# Nanobody substitutions against a Hymenobacter 4-fold beta flower domain-containing protein

## The starting design

The starting design was a nanobody (VHH) set against a 4-fold beta flower domain-containing protein from Hymenobacter. Nothing was measured, and all structures and effects on binding were computed.

Target: MKTKVYRWNGQYFGFIYNDRLFDKNSKYLGWIDGGEVWQKNGHYLGEIVDECYILRRVNMAARAVRAVRATPAVPAVPAAPAARAARAARASTVDALDQY

Starting nanobody, numbered sequentially along the chain: QVQLQESGGGLVQAGGSLRLSCAASGTIFPDYYLGWYRQAPGKERELVAGISPRGNTNYADSVKSRFTISRDNAKNTVYLQMNSLKPEDTAVYYCAAANLRYDTGIYWGQGTQVTVSS

This is the structural model for those sequences.
Amino acid sequence: MKTKVYRWNGQYFGFIYNDRLFDKNSKYLGWIDGGEVWQKNGHYLGEIVDECYILRRVNMAARAVRAVRATPAVPAVPAAPAARAARAARASTVDALDQY
Amino acid sequence: QVQLQESGGGLVQAGGSLRLSCAASGTIFPDYYLGWYRQAPGKERELVAGISPRGNTNYADSVKSRFTISRDNAKNTVYLQMNSLKPEDTAVYYCAAANLRYDTGIYWGQGTQVTVSS
Repeated sequence: MKTKVYRWNGQYFGFIYNDRLFDKNSKYLGWIDGGEVWQKNGHYLGEIVDECYILRRVNMAARAVRAVRATPAVPAVPAAPAARAARAARASTVDALDQY
Repeated sequence: QVQLQESGGGLVQAGGSLRLSCAASGTIFPDYYLGWYRQAPGKERELVAGISPRGNTNYADSVKSRFTISRDNAKNTVYLQMNSLKPEDTAVYYCAAANLRYDTGIYWGQGTQVTVSS
């Protein structure tokens, strides 16, 4: 099952499939482990919030780099869902997807 | 390494305006979240405004509509335009930068004092 992921502003961004994060064109970006999201370069990305958003806390110490995981097979590009309403800003966090 | 240097602080009457600047060295801004924080005596440092790599902004409720954050990537500089200043805005203001792609923690400037007289 492909779980749709949105930017904090409500724009459709991409999806999670088999604990791997992809953009809307099925470009592999990283993996999920215990509610944390890690970039394909092994650096921490952020936390999953409300199942379909990814926020980075900017008031915390840096996380240790993790070993890079194998690149997954490219999944089929899913149909894009409708946009959602923008979310109110949360203190000391940023949309981790904003770098993409 | 990122080094941050704030400028533009000072003394201003209530209702007045100031523009803070923060120049960064040794970085390429496209991947950085940039922010302004402030700390009044006896209080914890708090977020005032932030701007993401794609230009999305967020503000503390206490400064919303009065303060505007912007960035100039060509000059490696972030700005905070502060309008309608109040005595409660008195604090040391710190520039902050965090790389979202390569998590190395948060870089802080040395701070600039803003004092708003009644």

The binder's CDR3, from Leu100 to Asp103, lay along target Gln39, Asn41, His43 and Arg56, hydrogen bonding largely through its own backbone. Its CDR2 gathered around target Asp98, while Tyr33 in CDR1 rested against target Val58 and Val94.

## Trial 1: Gly105Arg

Gly105Arg in the binder, compared with the starting design, produced looser predicted binding. This CDR3 glycine had only grazed target Ala62, and the variant could not be placed reliably. Arginine may have been too bulky, or the loop may have needed glycine's flexibility.

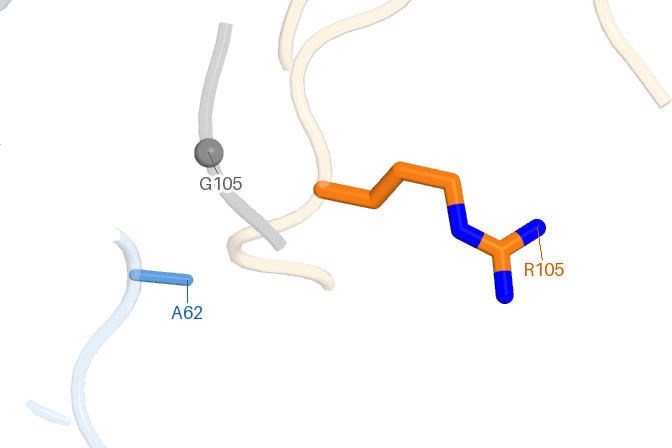
Gly105Arg beside target Ala62, with the old side chain gray, the new one orange and target residues blue. The close-ups each come from a single predicted structure, whose polar contacts are dashed; the text goes by what most predictions agree on, which may be fewer bonds.

## Trial 2: Arg101Ser

Bearing Arg101Ser, the binder was predicted to bind less strongly. Arg101 in CDR3 had hydrogen bonded to target Gln39 and Asn41, and the variant's position was uncertain. Those bonds came from the backbone, which serine retains, so they did not explain the loss.

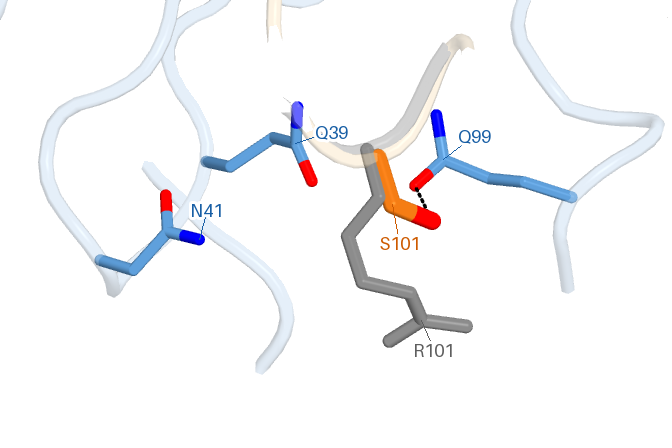
Arg101Ser with target Gln39, Asn41 and Gln99.

## Trial 3: Asp103Met

Once Asp103Met was introduced, the nanobody became a weaker binder in the model. The aspartate had touched target Arg56 and Ala62, bonding to His43 through its backbone and to the Arg63 backbone through its side chain. No dependable arrangement emerged with methionine, which is longer and poorly suited to that polar role.

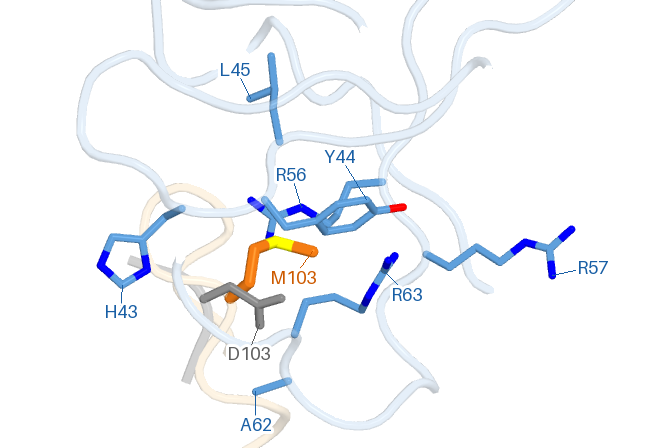
Asp103Met laid onto the earlier design's pose, with target His43, Arg56, Ala62 and Arg63.

## Trial 4: Tyr102Arg

Tyr102Arg produced looser computed binding than the running best, still the starting design. The CDR3 tyrosine had lain against target His43, and with arginine the model found no convincing fit. An aromatic ring probably suited the histidine better than a flexible, charged chain.

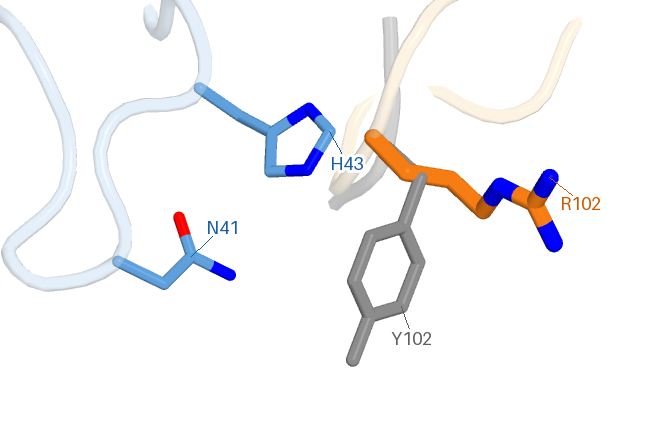
Tyr102Arg with target Asn41 and His43.

## Trial 5: Asp103Ser

With Asp103Ser, the binder was predicted to bind more strongly and became the running best. Serine kept the backbone bond to target His43 and settled against His43 and Arg63 instead of Arg56 and Ala62. Its hydroxyl bonded to the target's Tyr44 backbone, and its main chain paired with that of Arg63. Binder Tyr102 also gained a backbone bond to target Arg56. A smaller polar residue apparently let the loop sit closer.

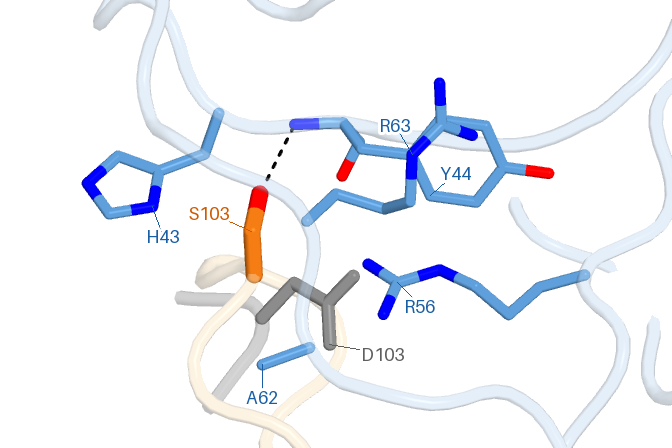
Asp103Ser with target His43, Tyr44, Arg56, Ala62 and Arg63.

## Trial 6: Ala98Leu

Ala98Leu made the nanobody a tighter binder in the prediction and was carried forward. The CDR3 alanine had made no lasting contact, whereas leucine brushed target Arg56, Val58 and Val94, although binder Leu100 lost touch with Val94. The larger side chain may have filled space beside the valines.

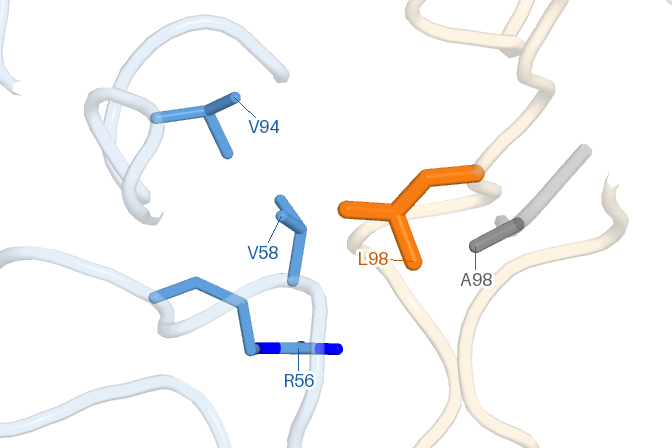
Ala98Leu with target Arg56, Val58 and Val94.

## Trial 7: Tyr33Phe

Compared with the running best, Tyr33Phe produced tighter modelled binding and was kept. By then the tyrosine touched only target Val94, while phenylalanine reached Val58 as well. Binder Ser52 and Asn56 regained hydrogen bonds to target Asp98, though framework Tyr37 lost contact with Val58. Removing the hydroxyl plausibly suited this nonpolar patch.

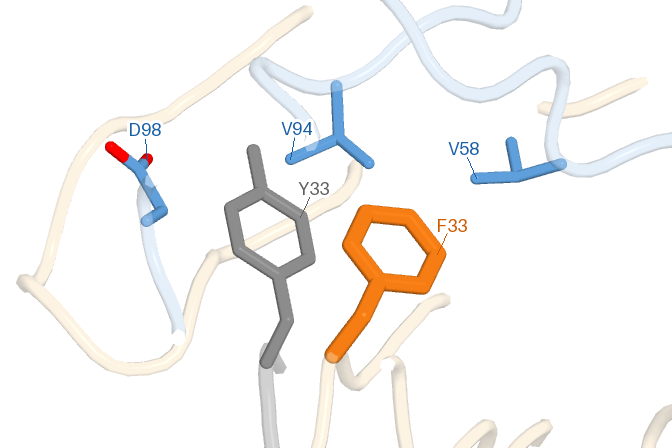
Tyr33Phe with target Val58, Val94 and Asp98.

## Trial 8: Phe33His

Carrying Phe33His, the binder was expected to hold the target less strongly. Histidine left both target valines and leaned on target Asp98 instead, suggesting that a smaller, polar ring was a poor partner for them.

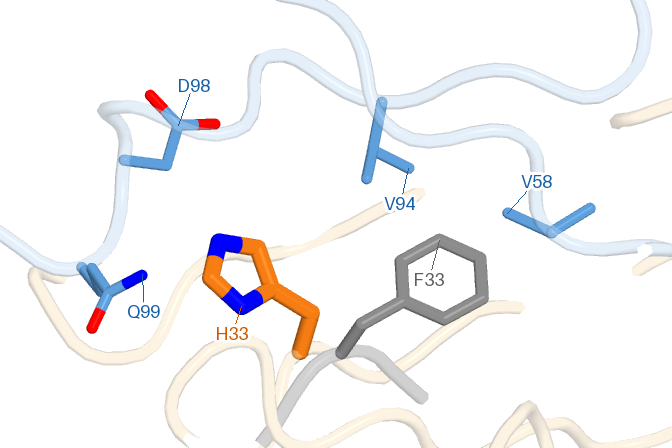
Phe33His with target Val58, Val94, Asp98 and Gln99.

## Trial 9: Arg54Glu

Once Arg54Glu was introduced, the nanobody became a much weaker binder in the model. Despite sharing the charge of nearby target Arg7, this CDR2 arginine had rested against both Arg7 and Asp98 and bonded to the target's Tyr100 backbone. Glutamate kept only a faint contact with Asp98. The lost contacts, and an acid placed beside another acid, probably outweighed any relief of repulsion.

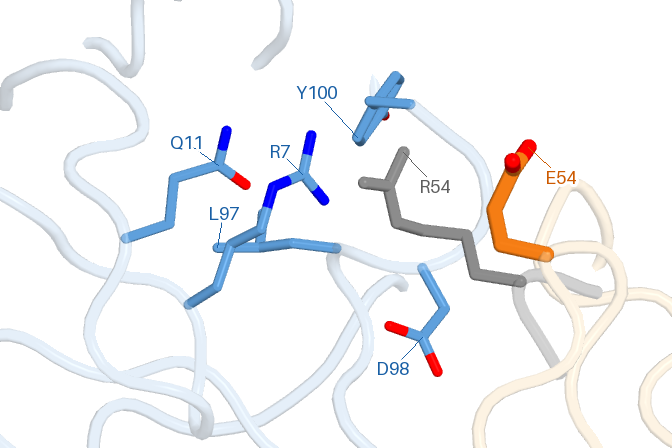
Arg54Glu with target Arg7, Asp98 and Tyr100.

## Trial 10: Leu100Glu

Leu100Glu in the binder produced far looser predicted binding. The leucine had nestled among target Arg56, Val94 and Gln99, with backbone bonds to Gln39, Arg56 and Gln99. The glutamate variant had no trustworthy placement, perhaps because burying a charge there was costly even beside an arginine.

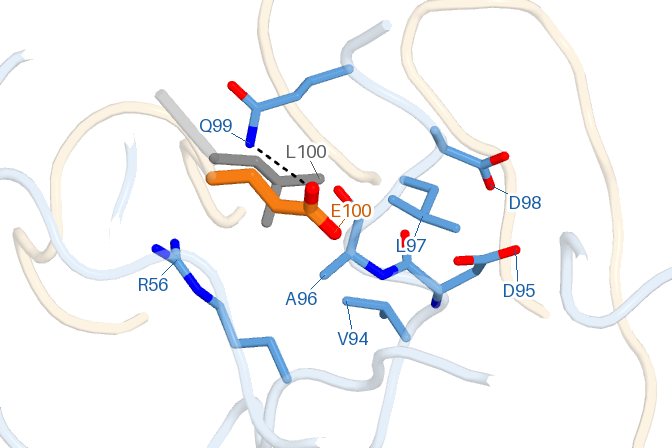
Leu100Glu with target Arg56, Val94, Asp98 and Gln99.

## Trial 11: Ser103Ala

Bearing Ser103Ala, the binder was computed to bind much less strongly. In the running best, serine had hydrogen bonded to target His43 and the backbones of Tyr44 and Arg63. Alanine merely touched Tyr44, and binder Tyr102 lost its bond to target Arg56, although binder Tyr37 regained contact with target Val58. Small size was evidently not enough without the hydroxyl.

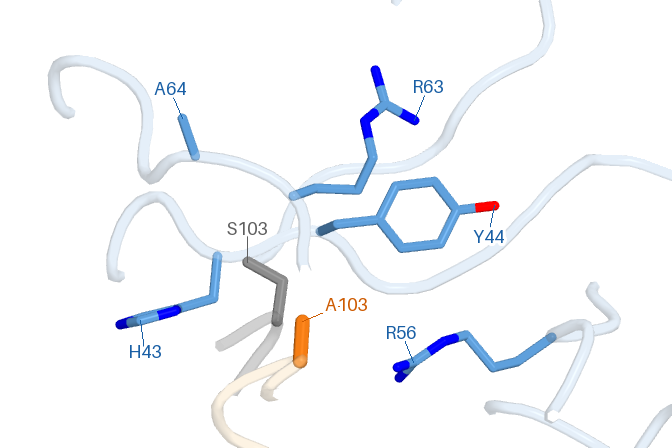
Ser103Ala with target His43, Tyr44, Arg56 and Arg63.

## Trial 12: Leu100Tyr

Leu100Tyr made the nanobody a far weaker binder in the prediction. Tyrosine touched target Val94, Asp98 and Gln99 and kept the backbone bonds to Gln39 and Arg56, but lost the bond to Gln99 and the close fit against Arg56. Binder Tyr37 met target Val58, while binder Asn56 released target Asp98. The ring may have been too large for the space.

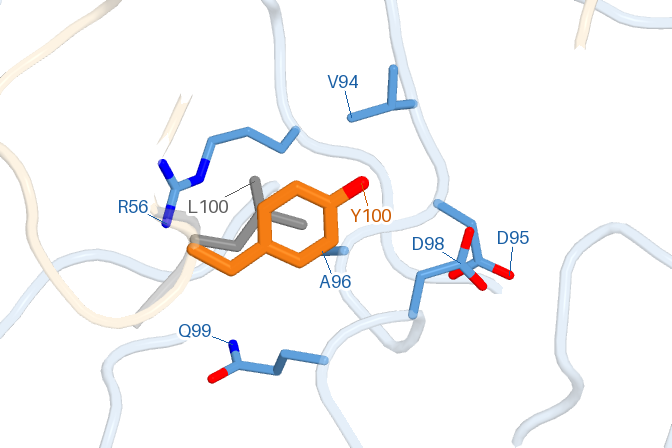
Leu100Tyr with target Arg56, Val94, Asp98 and Gln99.

## Trial 13: Ile106Leu

Ile106Leu produced tighter computed binding and became the running best. Both side chains at this CDR3 position only skimmed target Val58, so the local contacts did not explain the gain. Binder Asn58 in CDR2 newly met target Ala89, possibly reflecting a small shift in seating.

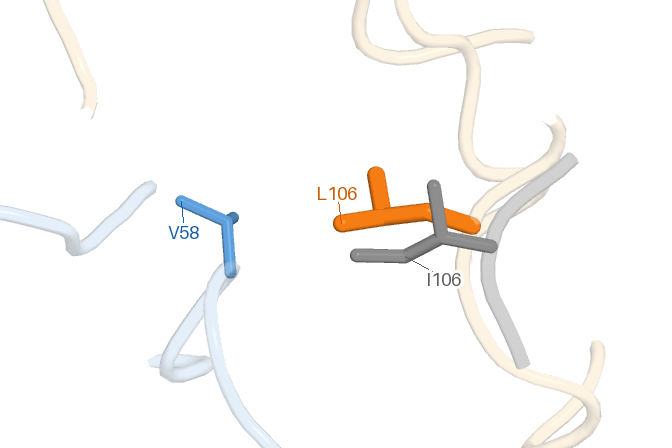
Ile106Leu beside target Val58.

## Trial 14: Leu98Asp

With Leu98Asp, the binder was predicted to bind far less strongly. The leucine had lightly touched target Arg56 and Val58, and the variant could not be docked with any certainty. Aspartate might have paired with the arginine, but a charge beside the valine apparently cost more.

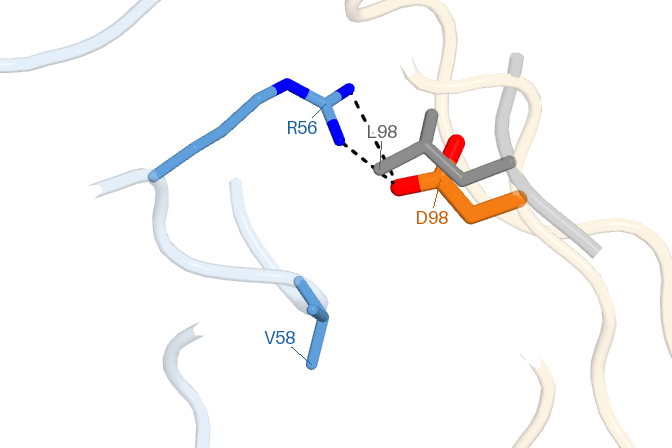
Leu98Asp with target Arg56 and Val58.

## Trial 15: Phe33Tyr

Once Phe33Tyr was introduced, the nanobody became a weaker binder in the model. Both rings lay against target Val58 and Val94, but binder Asn58 lost its contact with target Ala89. The restored hydroxyl may have nudged the binder aside, consistent with the earlier preference for phenylalanine.

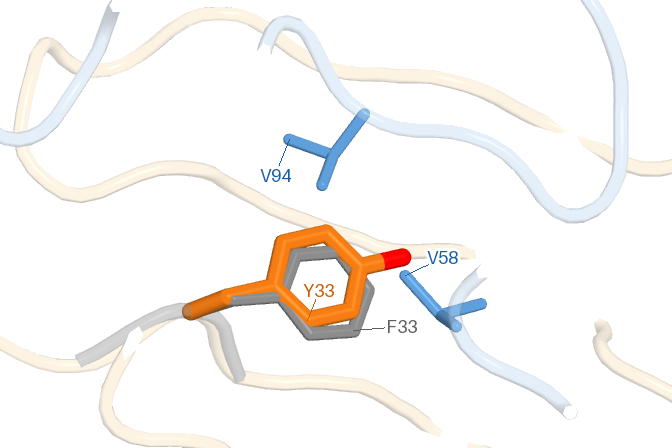
Phe33Tyr with target Val58 and Val94.

## Trial 16: Ser103Arg

Against the running best, Ser103Arg produced much looser predicted binding. Serine had fitted among target His43, Tyr44 and Arg63, whereas the arginine variant found no credible position. Its length and its positive charge near target Arg56 and Arg63 were both likely liabilities.

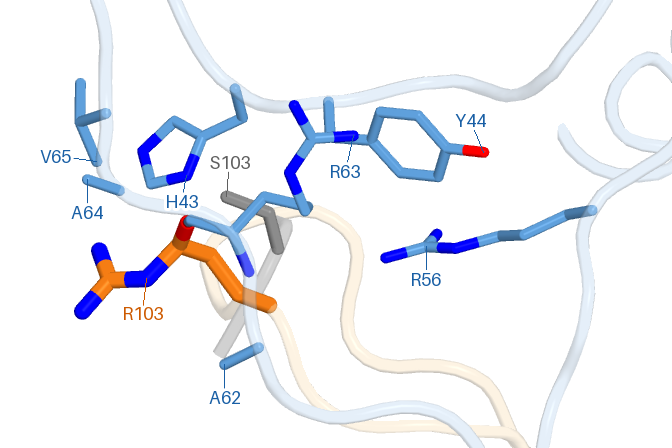
Ser103Arg with target His43, Tyr44, Arg56 and Arg63.

## The final design

The best design carried Tyr33Phe, Ala98Leu, Asp103Ser and Ile106Leu. It was predicted to bind far more strongly than the start, with a confidently modelled interface. Binder Tyr37 hydrogen bonded to the target's Val58 backbone, and binder Asn58 to the backbones of target Arg90 and Thr93.

Final nanobody: QVQLQESGGGLVQAGGSLRLSCAASGTIFPDYFLGWYRQAPGKERELVAGISPRGNTNYADSVKSRFTISRDNAKNTVYLQMNSLKPEDTAVYYCAALNLRYSTGLYWGQGTQVTVSS

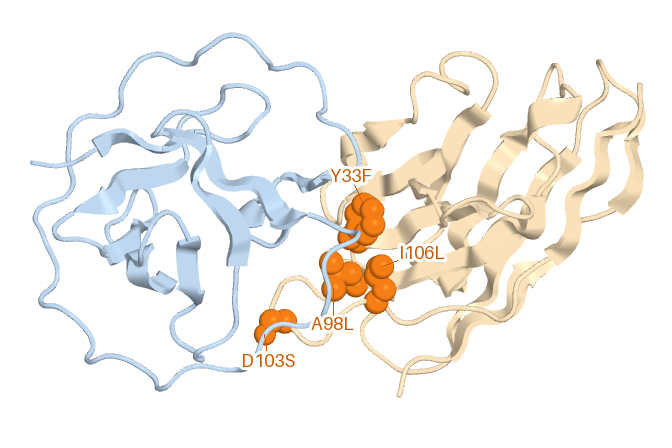
The whole final complex, with the target pale blue, the binder pale orange and side chains that differ from the start as orange spheres.

## What the predictions favored

The predictions favored a CDR3 whose backbone at positions 100 to 103 bonded to target Gln39, Asn41, His43, Arg56 and Gln99. Along it they preferred leucine at 100, arginine at 101, tyrosine at 102 and the small hydroxyl of serine at 103, with glycine kept at 105.

Near target Val58 and Val94 they favored nonpolar side chains: phenylalanine at binder position 33 and leucine at 98 and 106. In CDR2, Ser52 and Asn56 supplied hydrogen bonds to target Asp98, though neither was varied, and Arg54 was worth keeping despite nearby target Arg7.

The costliest choices in the model were acids at binder positions 54, 98 and 100, tyrosine at 100, and alanine or arginine at 103. Polar rings at 33 and methionine at 103 were also disfavored.